# Nanobody changes at a glucosaminidase domain interface

The target is a glucosaminidase domain-containing protein from Treponema sp.

Target sequence: MFDKGVCNESTLVAFFLQQNPTFPKQQITEIAKLYIKESNYEGINSDIAFAQMCLETGYLTFGNLVTPQMNNFCGLGAIDKDHPGESFESVQMGIRAHIQHLHAYSTPEDILIKNELIDNRYKWVKPRGKAQTIFELTKTWAMDSEYGNKIDRILNQMEFK

Starting nanobody, numbered sequentially rather than by an antibody scheme: QVQLVESGGGLVQPGGSLRLSCAASGSTSDLKIMGWYRQAPGKQRELVAHIKDFGSTYYADSVKGRFTISRDNAKNTVYLQMNSLKPEDTAVYYCNEPKVEPLGGPSRERIIGSSWGQGTQVTVSS

The two are predicted to dock like this:
Amino acid sequence: MFDKGVCNESTLVAFFLQQNPTFPKQQITEIAKLYIKESNYEGINSDIAFAQMCLETGYLTFGNLVTPQMNNFCGLGAIDKDHPGESFESVQMGIRAHIQHLHAYSTPEDILIKNELIDNRYKWVKPRGKAQTIFELTKTWAMDSEYGNKIDRILNQMEFK
Amino acid sequence: QVQLVESGGGLVQPGGSLRLSCAASGSTSDLKIMGWYRQAPGKQRELVAHIKDFGSTYYADSVKGRFTISRDNAKNTVYLQMNSLKPEDTAVYYCNEPKVEPLGGPSRERIIGSSWGQGTQVTVSS
Repeated sequence: MFDKGVCNESTLVAFFLQQNPTFPKQQITEIAKLYIKESNYEGINSDIAFAQMCLETGYLTFGNLVTPQMNNFCGLGAIDKDHPGESFESVQMGIRAHIQHLHAYSTPEDILIKNELIDNRYKWVKPRGKAQTIFELTKTWAMDSEYGNKIDRILNQMEFK
Repeated sequence: QVQLVESGGGLVQPGGSLRLSCAASGSTSDLKIMGWYRQAPGKQRELVAHIKDFGSTYYADSVKGRFTISRDNAKNTVYLQMNSLKPEDTAVYYCNEPKVEPLGGPSRERIIGSSWGQGTQVTVSS
């Protein structure tokens, strides 16, 4: 289970623009607002979700199987050229799907999502709640042995300015 | 172990239609993704279409609008409705079930192996 995030919108935006200075400020401001809103509503740590998005998308540079138009902020279903991944109708729905997928990993089965289910892969996460810490996302969410450490480093940069 | 058996291939004139079926048996409790590949003589095997257990589909550009993939989860069977067939569609069609790792997996799933059918010949004669 993740604690409530401590970064506000302006902190998230400032951190992101330090890492990707040419990204449109208005767009990252909207994304940061949505991460805070969607995360808090489902009881997910918004700092962790935002950091994970930064890691998974290379600070929104994308440049792999997933394109910006897909609104897929956490690489859902991206395997190879024949399986390019999920697409979502809007930025908000892509973020909602990310939060729901993280909810599946971090939250026991008796705690239900509140929003309409957008993440069709939610049911594929078994058992529910198998990642209570960011370090438990290593080898469960991603095969990178440094996955949790990479998120932790991003969180330290965001939270301890 | 999943066994895949295709049926429904044959000879058809250009503009005609065929419906392929692939029945899965054996360890069928977790068939997340099923699909069709094809291989023409002297060519590499290529994706035609796949469908996820929640109904989401994906098509190669060459068949969009002409082919429709569907599945019956109760029968563990996937279908390919092929309309407006062209001579270029002539190939052996293979049913495929990729093994995706891990269950409930990471944001980037990966294929660790696949089950394949024996293939069914589709011939579109000009």

All structures and effects on binding are computed predictions, with nothing measured experimentally.

## CDR2 and the target's G77–E86 loop

Trial 1, H50N/K52R/P98V/S107D, is predicted to be beneficial and becomes the working design. Binder K52 merely sits near the like-charged target R121, whereas arginine also forms a salt bridge with target E86 and hydrogen bonds to the target backbone at G77, H83 and G85. Binder N50 retains the bond to target D82, V98 grazes target H83, and D107 leaves target E56 for A142. Arginine's branched array of donors plausibly suits this loop, but the pose shifts and no change is isolated.

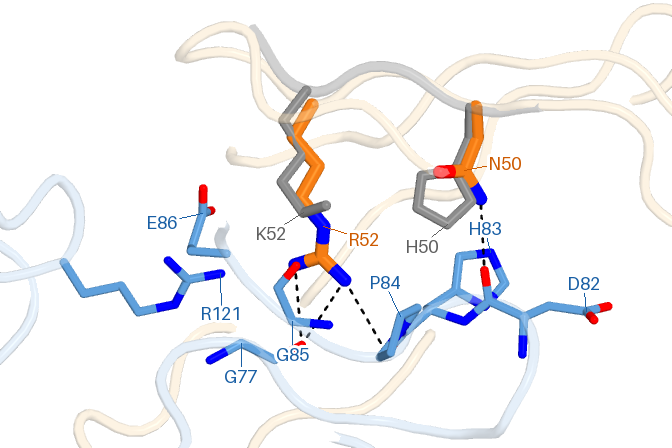
K52R and H50N near target G77, D82, H83, G85 and E86, with the old binder overlaid on the new pose (old side chains gray, new orange, target blue). Throughout, dashed lines are the polar contacts of just the one model drawn; the text goes by what most predictions agree on, which may be fewer bonds.

Trial 2, L31I/E109D, is predicted to be deleterious. Binder residue 31 loses contact with target W124, while the shorter D109 still pairs with target R121. Binder R52 also loses its bond to target G85, so the cost may lie outside the preserved salt bridge.

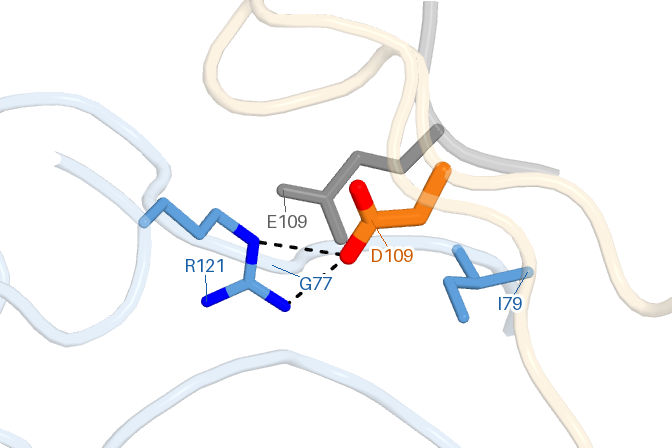
E109D beside target G77, I79 and R121.

In trial 3, R52P/D107F is predicted to be deleterious. The pose shifts, and binder F107 meets target E56 instead of A142. Proline offers neither charge nor hydrogen-bond donors, and the disappearance of the whole binder R52 network is a likely cause.

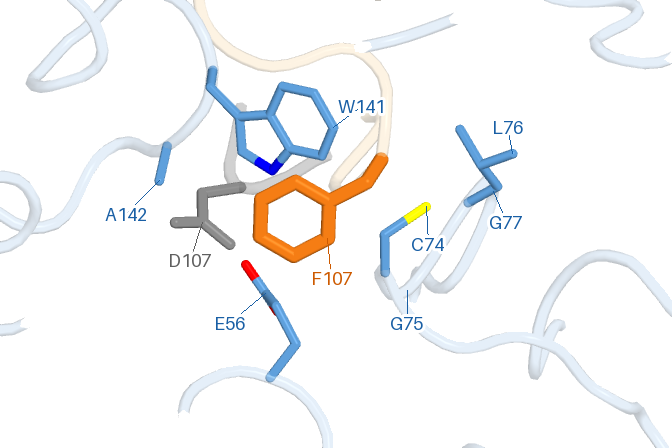
D107F near target E56, W141 and A142, with the old binder overlaid on the new pose.

## Around target P84, N120 and W124

Trial 4 combines L31R/Y58F/P102S/L103I and is predicted to be deleterious. Binder F58 preserves the contacts with target D82 and P84, but S102 gives up target W124 and I103 makes no lasting contact. Binder R31 still reaches target W124 while bringing positive charge near target R121, which may add repulsion.

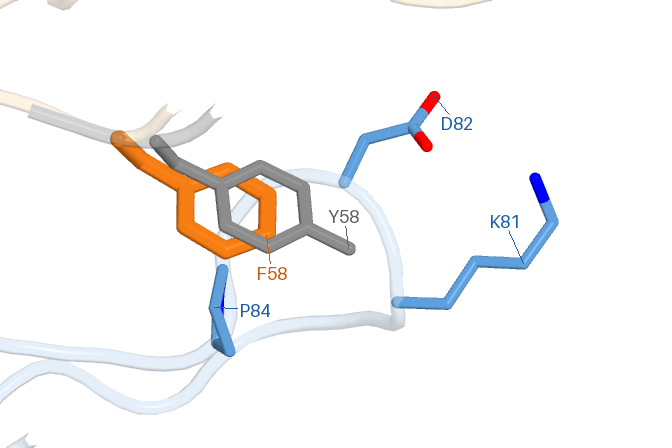
Y58F beside target K81, D82 and P84.

The prediction for trial 5, I33L/F54W/Y58F/E109S, is deleterious. Binder L33 and F58 keep their partners, and W54 extends from target N120 to E86, R121 and W124. However, the pose shifts, S109 cannot maintain the salt bridge to target R121, and R52 loses its bonds to target H83 and G85. These losses appear to outweigh the larger ring's contacts.

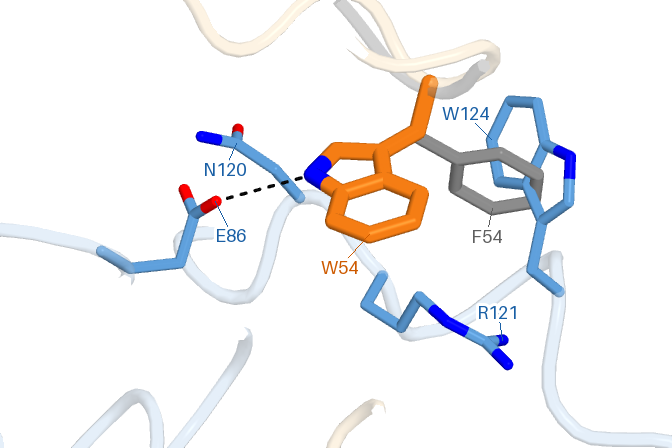
F54W near target E86, N120, R121 and W124, with the old binder overlaid on the new pose.

Trial 6, D30E/F54G, is predicted to be beneficial and is carried forward. Binder residue 30 loses a faint contact with target W124, and G54 only skims target N120, where the ring previously rested. These local losses do not explain the gain, although a new bond from binder D107 to the target M143 backbone may contribute.

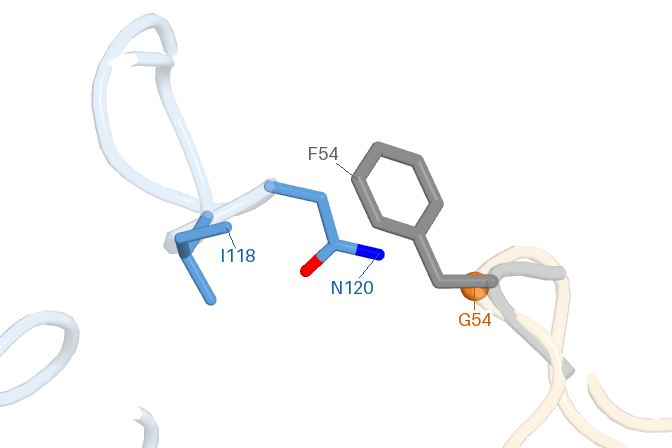
F54G beside target I118 and N120.

In trial 7, L31I/Y58R is predicted to be strongly deleterious. Isoleucine at binder position 31 again disengages, this time from target R121, perhaps because it branches closer to the backbone. Binder R58 keeps target P84 but trades D82 for a bond to the K81 backbone. The CDR3 backbone also loses its bonds to target H101 and Y105.

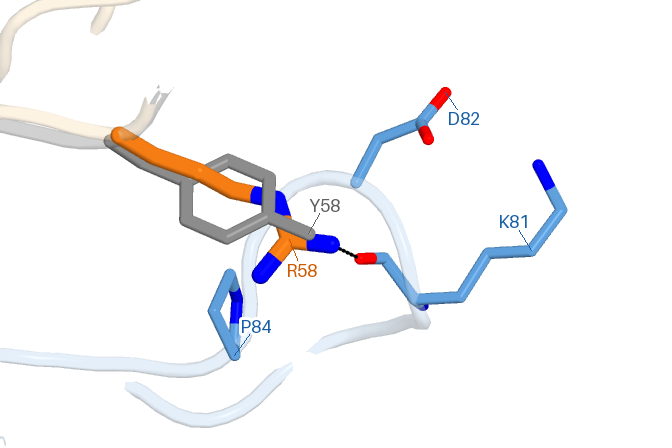
Y58R beside target K81, D82 and P84.

## CDR3 near target W141, and the CDR1 edge

Trial 8, G54V/Y58R/P106M, has a strongly deleterious predicted effect. Binder V54 restores fuller contact with target N120, and R58 repeats its previous exchange. Binder P106 lies against target G75 and W141, whereas methionine reaches target E56 and forms a backbone bond with W141. Losing proline's rigidity may unsettle CDR3, though Y58R could share the cost.

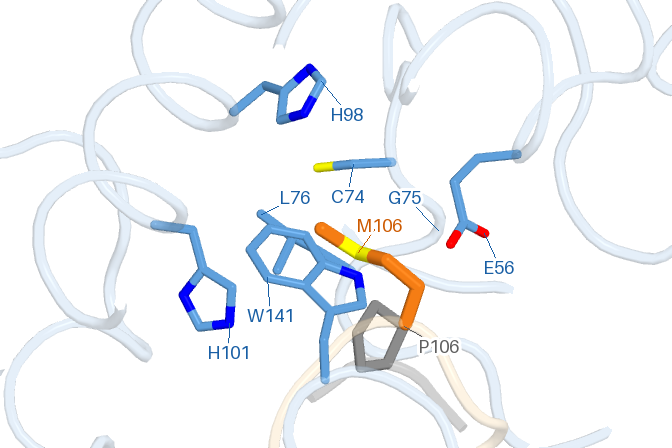
P106M among target E56, G75, H101 and W141.

For trial 9, G54H/G104S/P106E, the prediction is strongly deleterious. Binder H54 gains hydrogen bonds to target E86 and N120, and S104 bonds to target K130 in place of H101. Meanwhile, E106 leaves target G75 and scarcely reaches W141, and R52 loses its bonds to target H83 and G85. The new polar contacts seem a poor exchange.

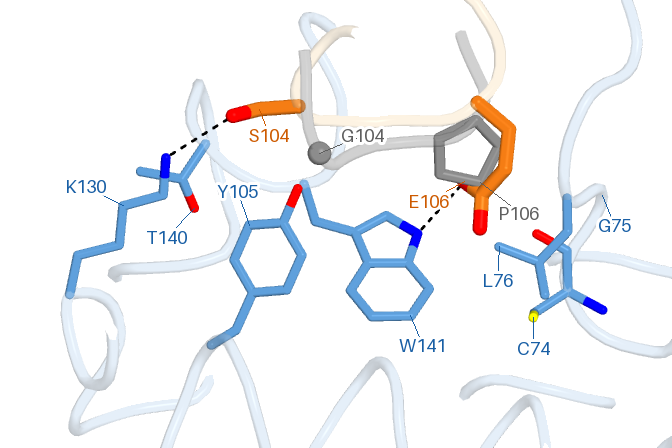
P106E and G104S near target G75, K130 and W141.

Trial 10 introduces R52N/G105Y, which is predicted to be deleterious. The new binder tyrosine lies along target K139–M143, giving up glycine's backbone bond to the target's own Y105. Binder N52 bonds to target E86 but lacks arginine's salt bridge and backbone network, probably because it is short and uncharged.

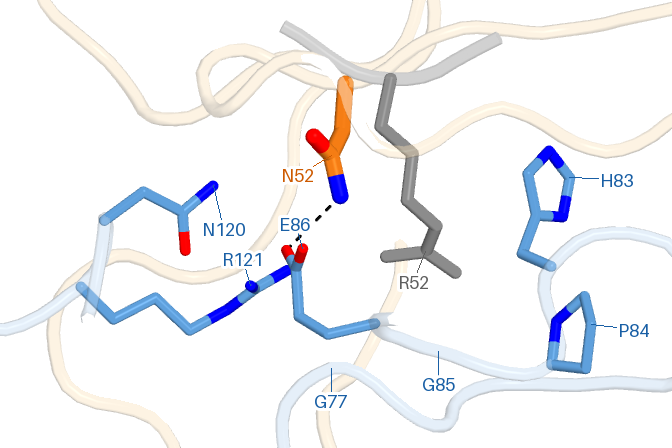
R52N near target G77, H83, G85 and E86.

In trial 11, L31E/I33L is predicted to be strongly deleterious. Binder L33 stays against target H83. Binder E31 turns the contact with target R121 into a salt bridge but also approaches the acidic target E86. That repulsion, with the loss of R52's bonds to target H83 and G85, may outweigh the new pairing.

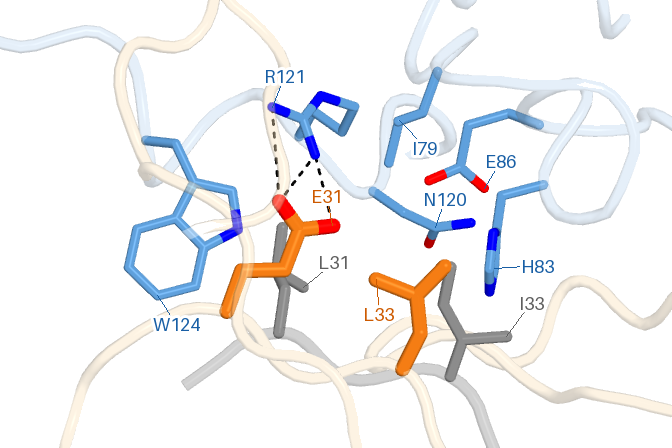
L31E and I33L near target H83, E86, R121 and W124.

Trial 12, E101D/L103T/R108F, is predicted to be beneficial and enters the working design. Binder R108 contacts only target M143, while phenylalanine also covers K139 and A142. Binder T103 meets target W124 in place of leucine's marginal contacts, and D101 remains unengaged. Broader packing plausibly compensates for the lost CDR3 backbone bonds to target H101 and Y105.

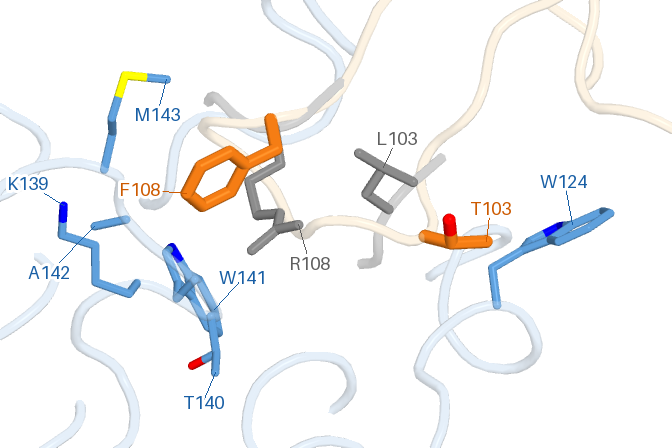
R108F and L103T near target W124, K139, A142 and M143.

Trial 13, S29R/R110G, is predicted to be strongly deleterious. Beforehand, binder S29 and R110 only brush target W124 and I79, respectively. The variant cannot be placed reliably, so contacts offer no explanation, though glycine might make CDR3 too flexible.

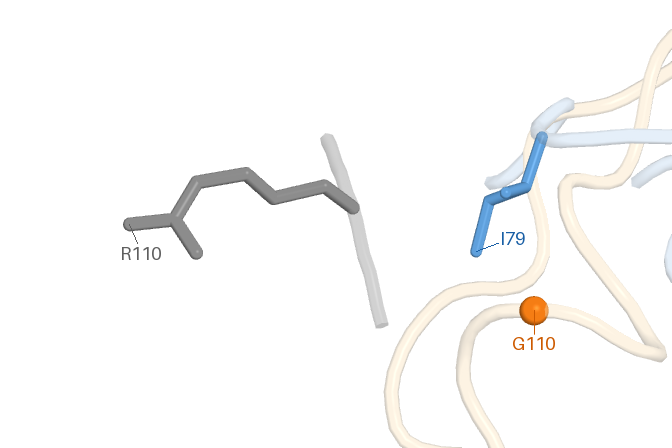
R110G near target I79, with the variant overlaid on the earlier pose.

## CDR2 around target E86

The prediction for trial 14, N50H/R52Y/F108R, is deleterious. Binder H50 adds a bond to target H83. Binder Y52 retains backbone bonds to target H83 and G85 but loses the G77 bond and E86 salt bridge. Binder R108 bonds to target K139 but leaves A142, so either region could account for the decline.

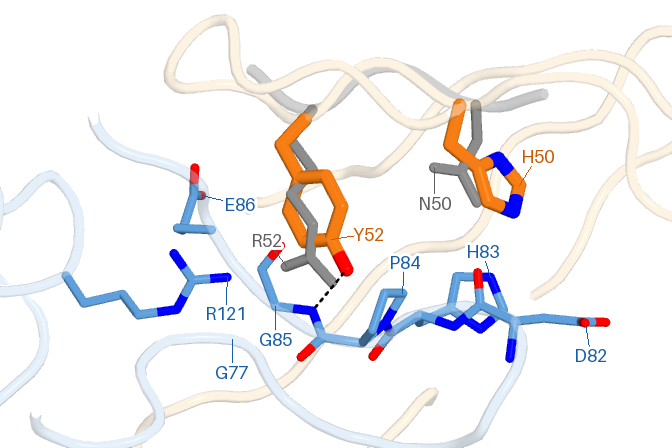
R52Y and N50H near target D82, H83, G85 and E86.

In trial 15, R52L/V98L is predicted to be strongly deleterious. Binder L98 meets target H83 more fully, but L52 simply rests against target E86, and framework Y37 loses target D82. Replacing a polar network with hydrocarbon beside a carboxylate is probably costly.

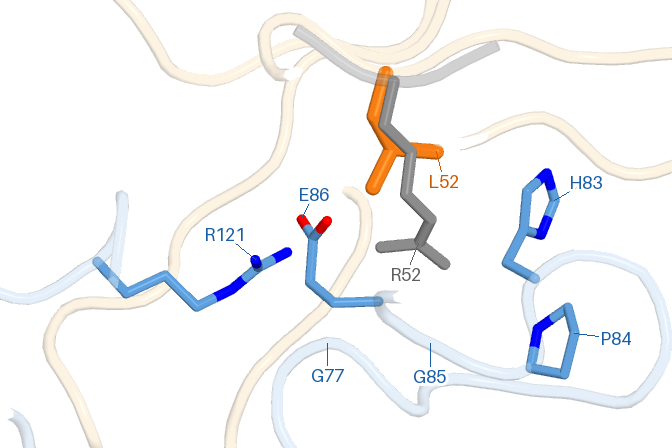
R52L near target G77, H83, G85 and E86.

Trial 16, L31M/R52Y/D53F/P106A, has a strongly deleterious predicted effect. Binder Y52 keeps all of arginine's backbone partners but lacks the salt bridge, suggesting that charge matters too. Binder F53 gains contact with target N120 and R121, while M31 loses target R121, A106 loses target H101 and T103 leaves target W124. The cost cannot be assigned to one change.

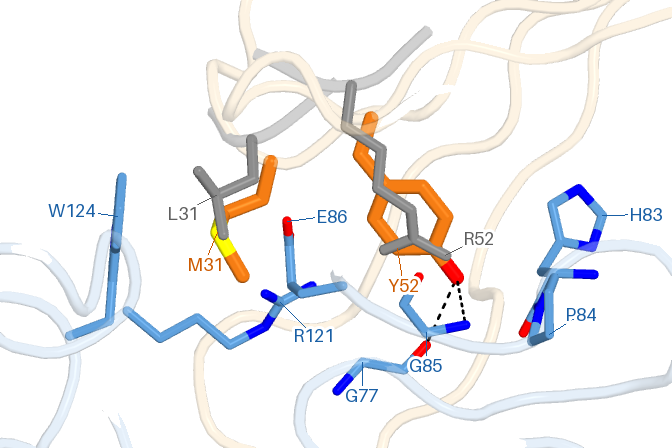
R52Y and L31M near target G77, H83, E86, R121 and W124.

Trial 17, I33T/D53R/S56D, is predicted to be strongly deleterious. In the working design, binder I33 contacts target H83, D53 grazes target N120, and S56 bonds to target E86 and S87. The variant has no dependable pose, so repulsion between binder D56 and target E86 remains a conjecture.

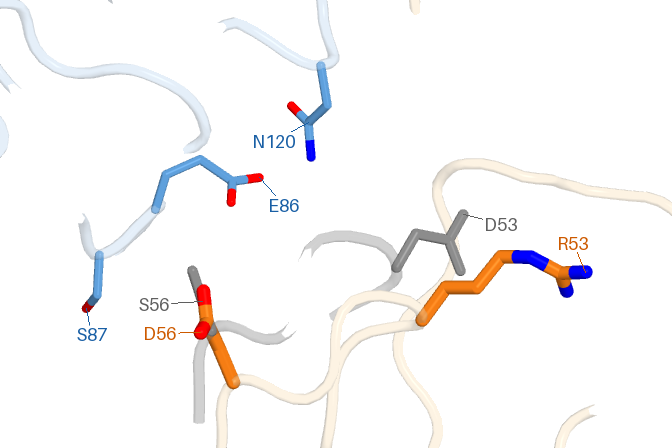
S56D and D53R near target E86, S87 and N120.

## The interface as a whole

The best design comes from trial 12 and is predicted to be far better than the start. It carries D30E/H50N/K52R/F54G/P98V/E101D/L103T/S107D/R108F.

Final sequence: QVQLVESGGGLVQPGGSLRLSCAASGSTSELKIMGWYRQAPGKQRELVANIRDGGSTYYADSVKGRFTISRDNAKNTVYLQMNSLKPEDTAVYYCNEVKVDPTGGPDFERIIGSSWGQGTQVTVSS

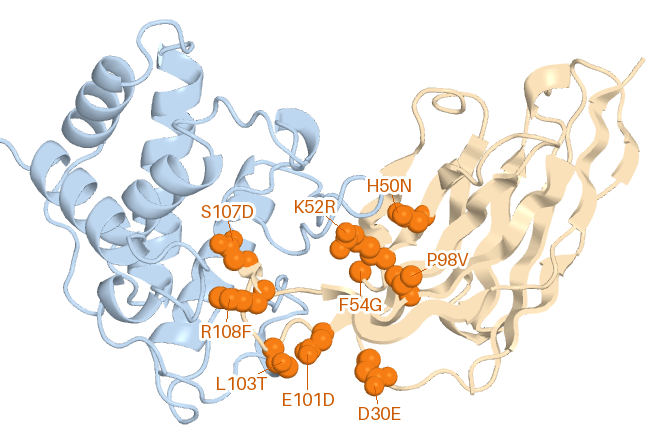
The final complex, with the target pale blue, the binder pale orange and side chains that differ from the start as orange spheres.

Because changes always come in groups, preferences at single positions are inferences. The predictions most consistently favor arginine at binder position 52, engaging both target E86 and the neighboring loop backbone. Around it, they favor the small polar N50 and S56, with Y37 and L47 at target D82, I33 at target H83 and Y58 at target P84.

In CDR3, the predictions favor P106 against target W141, D107 bonding to the nearby target backbone, aromatic F108 across target K139, A142 and M143, and acidic E109 paired with target R121. Uncharged binder L31, P102 and T103 cover target W124, while hydrophobic V100 and I111 meet target I79.

The predictions disfavor variants that replace binder R52, P106 or L31, put arginine at 58, or enlarge residue 54. Added contacts tend not to help when the network around binder R52 is weakened in exchange.